Fitting a nanobody to a DUF5666 domain

A protein surface that mixes greasy side chains with charges and exposed backbone poses a chemical problem: a binder must cover the nonpolar parts without stranding polar groups away from water. The target here, a DUF5666 domain-containing protein from an Acidobacteriota bacterium, offered such a surface to a nanobody. Every structure and binding effect described here was predicted by computation, and none was measured.

Target sequence: MMKKMFALLSMTLLTAGLSFAGEWTGFVSDAKCAKNAAGHAGCAKKCIEGGQAAVLVDEAGKVYQIANQDKVKALAGEKVKVTGSEADGKITVQSAEKVG

Starting nanobody: QVQLQESGGGLVQPGGSLRLSCAASGRTDNVLLDSWFRQAPGKEREFVATAFASNDRTFYADSVQGRFTVSRDNAKNTVYLQMNSLKPEDTAVYYCAITSVDDDGNIYQYWGQGTQVTVSS

Here is the predicted structure of the unmutated complex.
């Protein structure tokens, strides 16, 4: 509800690894369980809790890496709303919540 | 190494139907999803449809929702795009893509060569 970092974007920023705040809706997934996703939150959850790296897949099929894996492990296999920052296709998660 | 080959494109009249196929060979066990994209002359490539490597989740661009259906035949290692009620605006080169993710979360994307779809009277 607060106005976001829009004032920062209006400045002439030097390109030193720009990071942008954002909000994403998508699925917490990994590749090993994608083939078996018919039962599917349980499989992704098991694989990610076993140490597989999770990614976020949005509803346009775009896939984002997740820098701080601990923020999403409990949400493996779930549809989530994520807030945080993104640089070069990698999200650093501030908050993540299951959506239904 | 993943290799993709699209087929099924062609010329069709408005209101017609086509089914595109994307056959994959050399697949990895890290495939996360299969997607269809399209690019019309003078326009940027745009998303059309996505199927997770599972059978349950698909997504569609608003412009094709209700007209296009993506499906998989796992026995044939093939993804299909059924296109119904085609319009001149659907004219484009259609690309199949596979996105894979390795154990470390690195993302890889593989593209086919494209197949032309032309919708014209």
């Amino acid at each position: 509800m607060m106005k976001k970092m829009f004032a920062l974007l209006s400045m002439t920023l030097l390109t030193a690894g720009l990071s942008f705040a954002g909000e994403w809706t998508g699925f917490v997934s990994d590749a090993k369980c994608a083939k078996n996703a018919a039962g599917h939150a349980g499989c992704a959850k098991k694989c990610i809790e076993g140490g597989q790296a999770a990614v976020l897949v949005d509803e346009a099929g775009k896939v984002y890496q997740i820098a701080n894996q601990d923020k999403v492990k409990a949400l493996a296999g779930e549809k989530v709303k994520v807030t945080g920052s993104e640089a070069d296709g990698k999200i650093t998660v501030q908050s993540a919540e299951k959506v239904g | 190494q993943v290799q993709l080959q699209e087929s099924g494109g062609g010329l069709v009249q408005p209101g017609g139907s086509l089914r595109l196929s994307c056959a994959a060979s050399g697949r990895t066990d890290n495939v996360l999803l299969d997607s269809w994209f399209r690019q019309a002359p003078g326009k940027e490539r745009e998303f059309v449809a996505t199927a997770f490597a599972s059978n349950d989740r698909t997504f569609y661009a608003d412009s094709v929702q209700g007209r296009f259906t993506v499906s998989r035949d796992n026995a044939k290692n093939t993804v299909y795009l059924q296109m119904n009620s085609l319009k001149p605006e659907d004219t484009a080169v259609y690309y199949c893509a596979i996105t894979s993710v390795d154990d470390d979360g690195n993302i890889y994307q593989y593209w086919g060569q494209g197949t032309q779809v032309t919708v014209s009277s």

Residues are numbered sequentially along each chain, without an antibody numbering scheme, and mutations always refer to the binder. In the starting model, the binder's CDR1 loop lay against target Ala31, Val57 and Val63, CDR2 covered target Phe27, and CDR3 ran from target Lys32 to Gln65. This design served as the current lead until a variant surpassed it.

The first variant paired F52L with D56Y in CDR2 and performed about as well as the current lead in silico. Leucine kept the contacts that binder Phe52 had made with target Phe27 and Val57, suggesting that an aliphatic group could serve there. Binder Asp56 had lacked a steady partner, and tyrosine only grazed target Ala37 and Ala38. Neither mutation was kept.

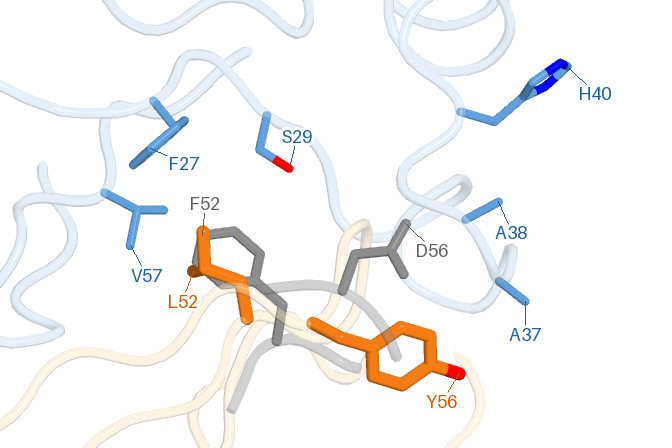
F52L and D56Y near target Phe27, Ala37, Ala38 and Val57, with old side chains in gray, new ones in orange and target residues in blue. Only one of the repeated predictions is pictured each time, with dashes for its possible hydrogen bonds; the discussion ignores those that don't recur across predictions.

F52Y alone underperformed in silico. The phenyl ring had rested on target Phe27 and Val57, but with tyrosine the complex could not be modelled reliably. Since leucine had been tolerated, a plausible inference is that this nonpolar spot had no room or partner for a hydroxyl.

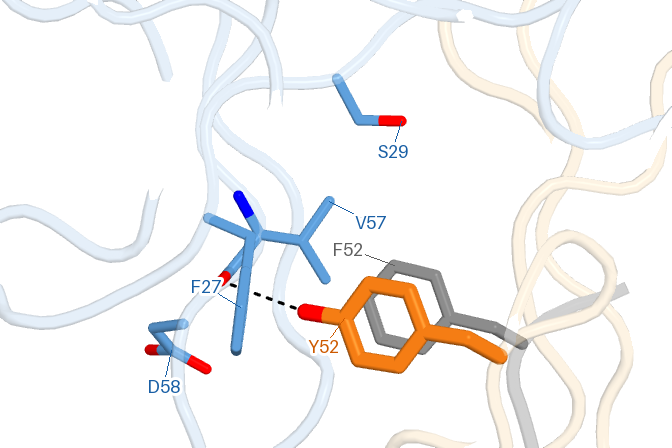
F52Y beside target Phe27, Ser29, Val57 and Asp58.

Combining T28G in CDR1 with I107F in CDR3 gave a variant that underperformed badly in silico. Binder Thr28 had merely brushed target Lys35, whereas Ile107 had lain across target Val63, Tyr64 and Gln65. No dependable binding arrangement emerged. A rigid ring may have fitted poorly in place of isoleucine, but the glycine could also have unsettled CDR1.

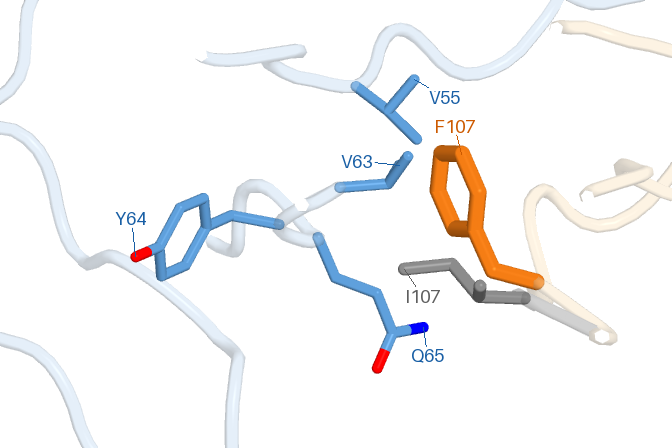
I107F near target Val63, Tyr64 and Gln65, with the variant superimposed on the earlier design's pose.

N30S and L33F, both in CDR1, also underperformed by a wide margin in silico. The original asparagine had touched target Ala31 and the leucine target Val57. The variant's placement was too uncertain to show what replaced those contacts, or which mutation was responsible.

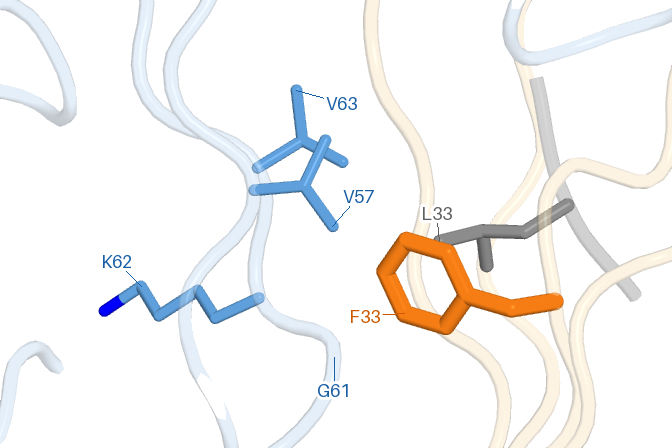
L33F near target Val57, Gly61 and Val63.

A variant carrying L33H and D103Y severely underperformed in silico. Histidine put a polar ring where leucine had met target Val57. In CDR3, tyrosine replaced an aspartate that had formed a salt bridge with target Lys32, touched Gln52 and shared a backbone hydrogen bond with Ala53. Without a trustworthy model of the complex, the two effects could not be separated.

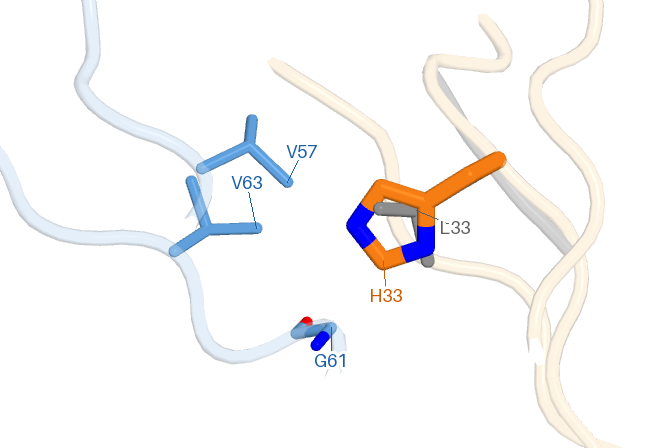
L33H near target Val57, Gly61 and Val63, with the variant overlaid on the earlier design's pose.

With N55G in CDR2, the nanobody outperformed the current lead in silico and replaced it. Neither asparagine nor glycine contacted the target steadily, although binder Leu33 gained a contact with target Gly61. The contacts thus explained little. Glycine accepts backbone angles that strain other residues, so it may have eased the turn of the loop.

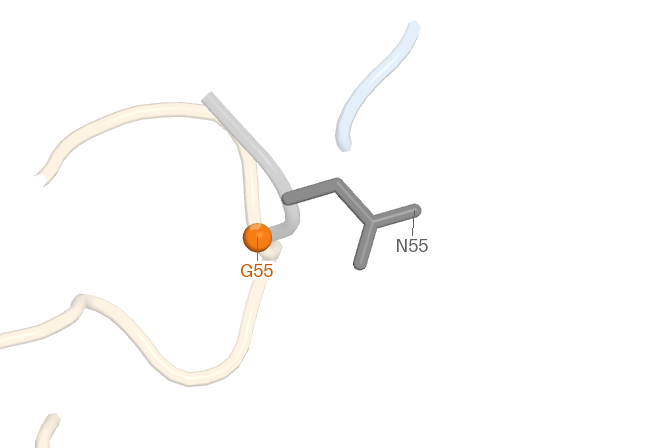
N55G, with no target residue near enough to be drawn.

D103N left performance in silico essentially unchanged. The neutral amide gave up the salt bridge to target Lys32, while the backbone hydrogen bond to target Ala53 survived. The charge pair apparently contributed little, as is common when water competes for both partners. The current lead retained Asp103.

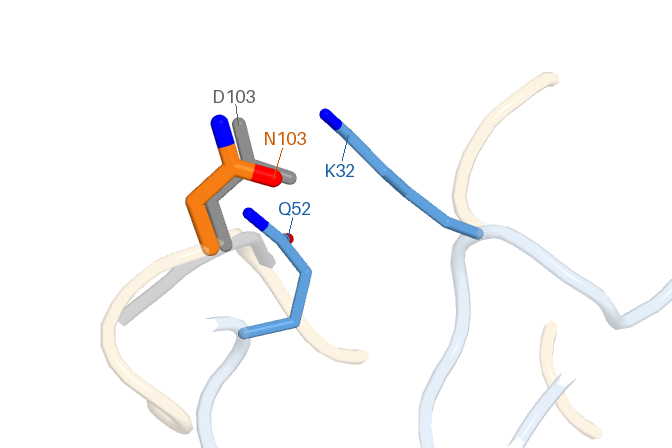
D103N beside target Lys32 and Gln52.

V31D in CDR1 together with G105N in CDR3 roughly matched the current lead in silico and was not adopted. Binder position 31 stayed at the fringe, near target Ala31. Asn105 preserved the glycine's backbone hydrogen bond to target Gln65 and added contact with target Ala53. Binder Leu32 reached target Ala31, but binder Asp103 lost its bond to target Ala53, so gains and losses may have cancelled.

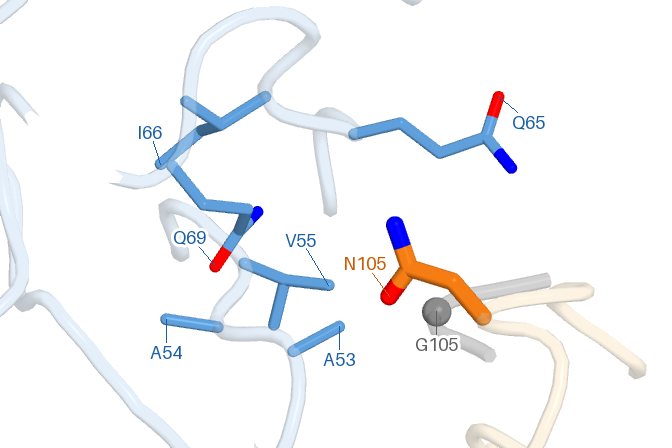
G105N near target Ala53, Val55 and Gln65.

The CDR2 mutation R57I outperformed in silico and joined N55G in the current lead. Arginine had leaned on target Phe27 and hydrogen-bonded to the backbone of target Gly77. Isoleucine surrendered that bond but touched both target Phe27 and His40. Elsewhere, binder Leu32 gained target Ala31 and binder Leu33 lost target Gly61. A compact hydrocarbon probably suited the two rings better than a long, charged chain.

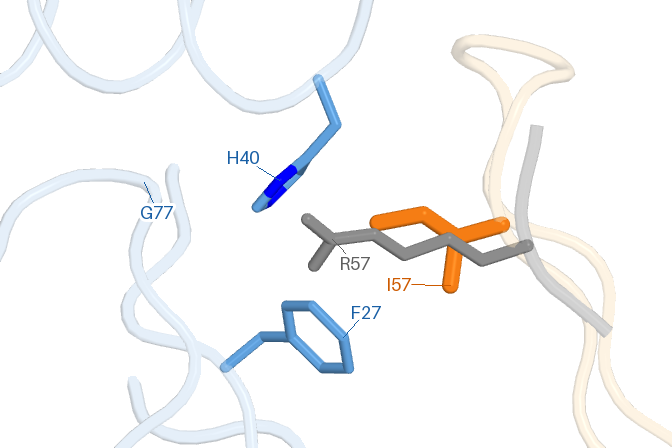
R57I beside target Phe27, His40 and Gly77.

I107S underperformed in silico. Whereas isoleucine had spanned target Val63, Tyr64 and Gln65, serine reached only Val63. Binder Leu32 also lost its contacts with target Ala31 and Val63, and a new hydrogen bond from binder Asn106 to target Gln65 did not compensate. This target strand seemed to need more nonpolar cover than serine could supply.

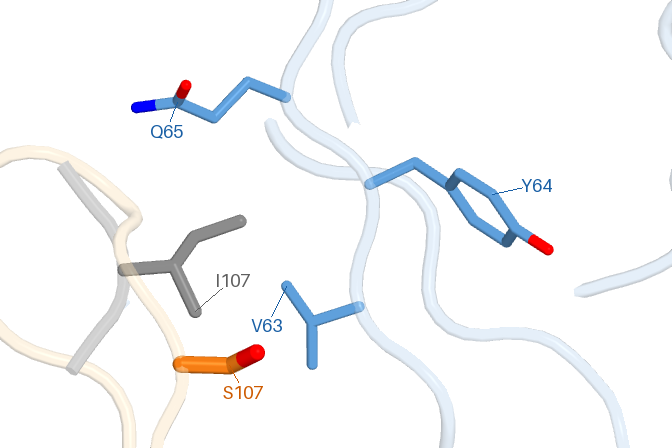
I107S against target Val63, Tyr64 and Gln65.

S54F, in CDR2, likewise underperformed the current lead in silico. Serine had touched target His40 and made a backbone hydrogen bond with target Ala34. Phenylalanine rested against Ala34 but kept neither interaction, and nearby binder Asp56 lost target Gly39 and His40. The bulky ring probably kept the loop from settling close to the target.

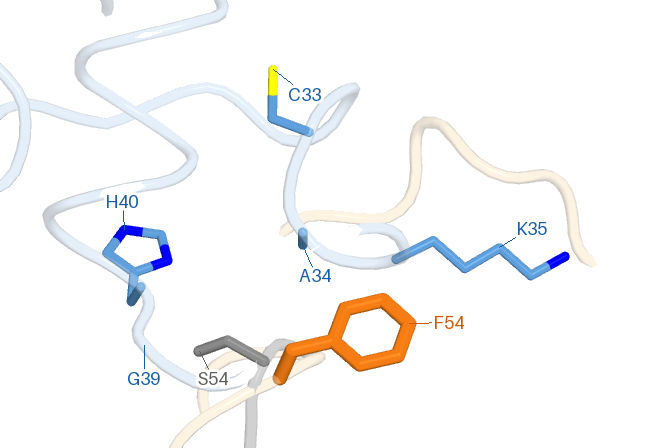
S54F near target Ala34, Lys35, Gly39 and His40.

When N30F in CDR1 was paired with F59K in CDR2, the variant underperformed heavily in silico. The new phenylalanine made fuller contact with target Ala31 and Lys32 than asparagine had. Binder Phe59, however, had lain against target Phe27 and Glu59, and lysine only skimmed Glu59 despite their opposite charges. Lost aromatic contact is the likelier cause, though neither mutation was tested alone.

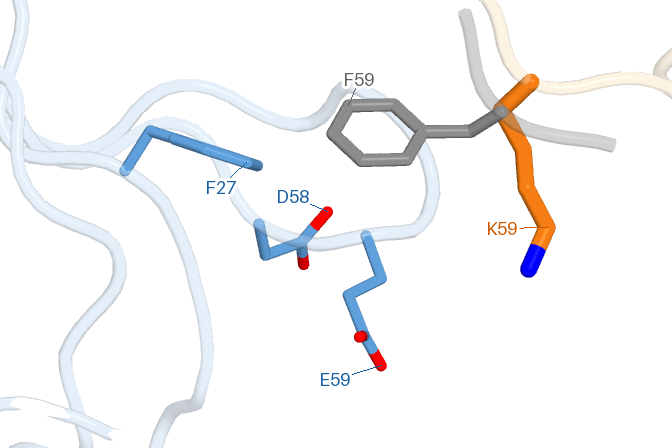
F59K near target Phe27, Asp58 and Glu59.

T50N in CDR2 plus G105A in CDR3 greatly underperformed in silico. Binder Thr50 had sat against target Gly61, and binder Gly105 had bonded through its backbone to target Gln65. The variant found no convincing placement. Because position 105 had already accepted asparagine, suspicion falls more on the polar amide at position 50, but this remains an inference.

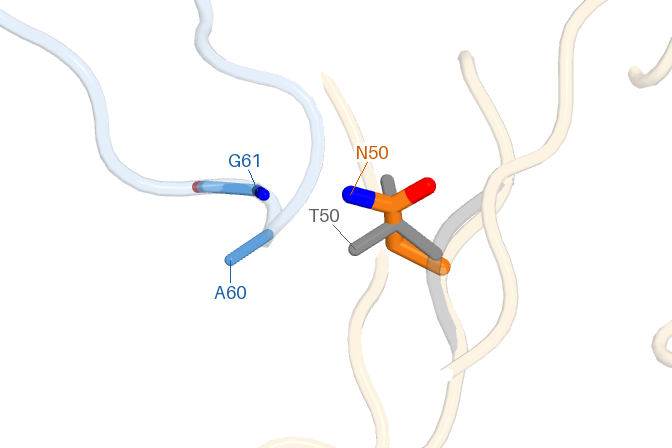
T50N near target Ala60 and Gly61, with the variant placed in the earlier design's pose.

The adjacent CDR2 mutations D56W and I57V outperformed in silico, and both entered the current lead. By this stage binder Asp56 had been touching target Gly39 and His40 and hydrogen-bonding to the His40 backbone. Tryptophan instead spread across target Phe27, His40, Ala41 and Gly77, while valine kept Phe27 and gave up His40. Binder Ser54 gained hydrogen bonds to target His40 and the Ala37 backbone, although binder Leu32 and Ala53 lost contacts. The broad indole plausibly bridged strand and helix, with the smaller valine perhaps making room.

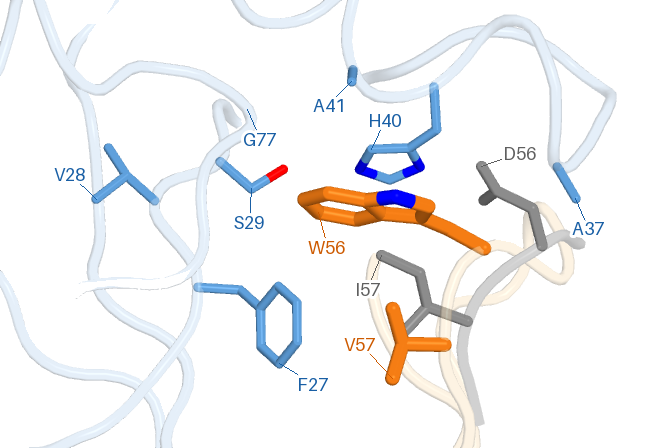
D56W and I57V among target Phe27, Ala37, His40, Ala41 and Gly77.

W56T underperformed sharply in silico. Threonine lost all of the tryptophan's contacts and scarcely reached target Ala38. Binder Ser54 lost its bond to target His40, and its backbone bond slipped from target Ala37 back to Ala34. With binder Val57 unchanged, this variant showed that the current lead depended on Trp56, apparently both for surface coverage and for positioning the loop.

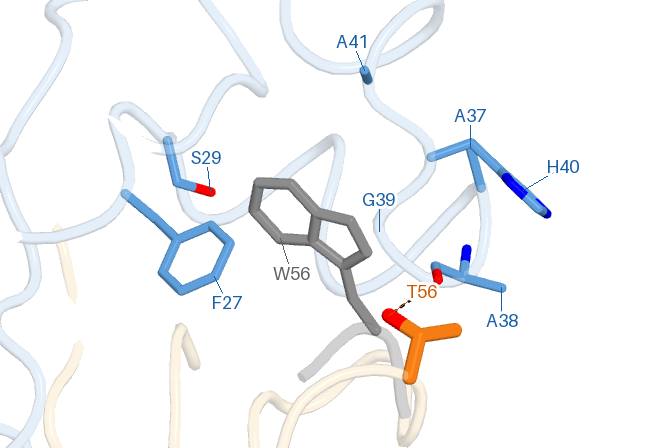
W56T near target Phe27, Ala38, His40 and Ala41.

The variant with S54R and W56N also underperformed by a large margin in silico. Arginine traded the serine's bonds to target Ala37 and His40 for one to the target Asp30 backbone, and touched target Cys33 and Ala34. Asparagine made no lasting contact where tryptophan had bridged target Phe27 and His40. Given the threonine result, losing the indole may have been enough, so the arginine's share was unclear.

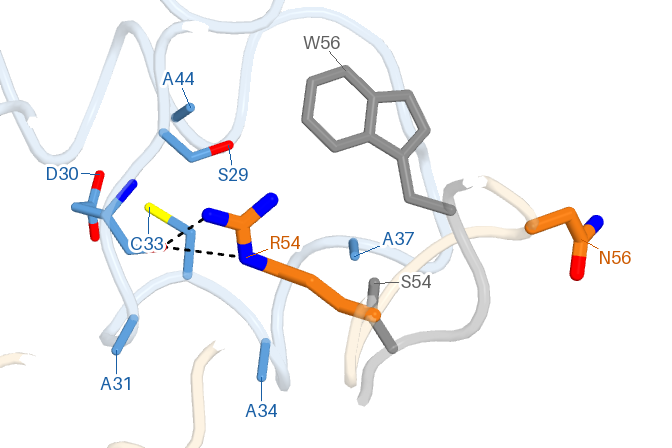
S54R and W56N near target Asp30, Cys33, Ala34 and Ala37.

L32F in CDR1 combined with S54I markedly underperformed in silico. Phenylalanine turned the leucine's glancing contacts into broader ones, including target Ser29, Val55, Val57 and Val63. Isoleucine touched target Ala34 through Ala37 and His40, but made neither of the serine's hydrogen bonds, and binder Trp56 lost target Ala41. The added bulk may have displaced better interactions, though the blame could not be divided.

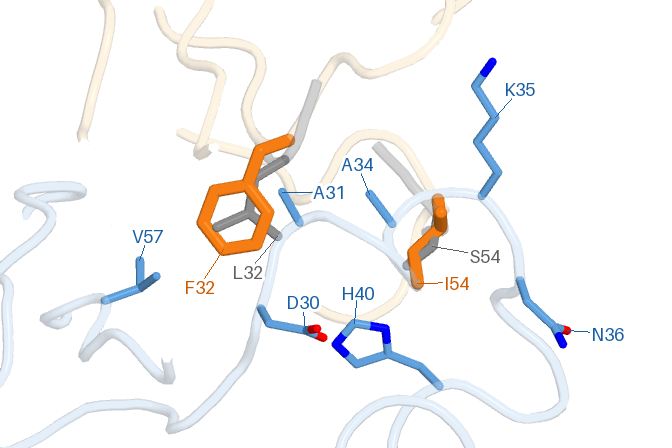
L32F and S54I near target Asp30, Ala31, Asn36, His40 and Val57.

G105Y underperformed in silico. Tyrosine retained the backbone bond to target Gln65 and added contacts with target Ala31, Lys32 and Ala53. Meanwhile, binder Asp103 lost its bond to target Ala53, and binder Ile107 lost target Tyr64. The tolerated asparagine variant had lost the same bond, so the cost more likely came from the larger ring shifting CDR3.

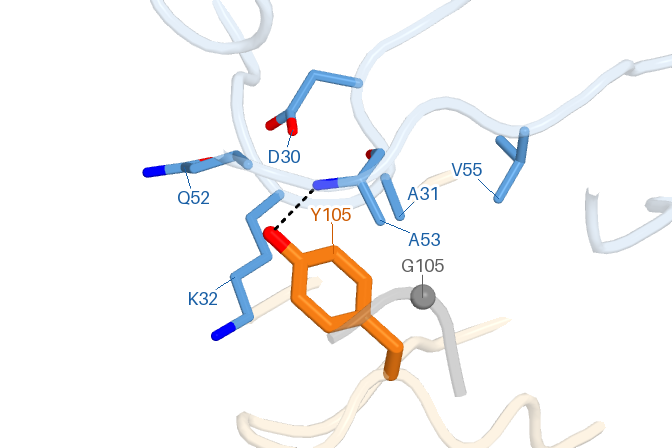
G105Y near target Ala31, Lys32, Gln52 and Ala53.

The best design overall was the one produced by D56W and I57V. Relative to the start it carried N55G, D56W and R57V, all in CDR2. It far outperformed the starting nanobody in silico, although its interface was predicted with only moderate confidence.

Final nanobody: QVQLQESGGGLVQPGGSLRLSCAASGRTDNVLLDSWFRQAPGKEREFVATAFASGWVTFYADSVQGRFTVSRDNAKNTVYLQMNSLKPEDTAVYYCAITSVDDDGNIYQYWGQGTQVTVSS

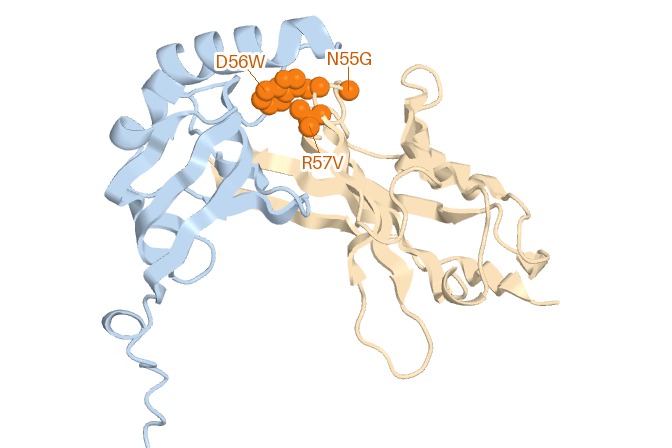
The whole final complex, with the target in pale blue, the binder in pale orange and side chains that differ from the start as orange spheres.

For this target, the predictions favored nonpolar cover around target Phe27 and His40, supplied mainly by CDR2. That meant tryptophan at binder position 56, a compact hydrophobe at 57, phenylalanine or possibly leucine at 52, and probably phenylalanine at 59. They also favored glycine at 55 and a small serine at 54, which hydrogen-bonded to target His40 and, through its backbone, to Ala37. A second patch, from target Val57 to Gln65, was best served by binder Ile107, with Leu33 and Thr50 worth preserving on weaker evidence from paired mutations. Binder positions 103 and 105 contributed backbone hydrogen bonds, while the charge at 103 appeared dispensable.

The predictions disfavored tyrosine at binder positions 52 and 105, bulky side chains at 54, and small polar replacements for Trp56 or Ile107. Extra contact alone did not improve predicted binding: the large side chain that was favored fitted its site while its neighbors gained hydrogen bonds.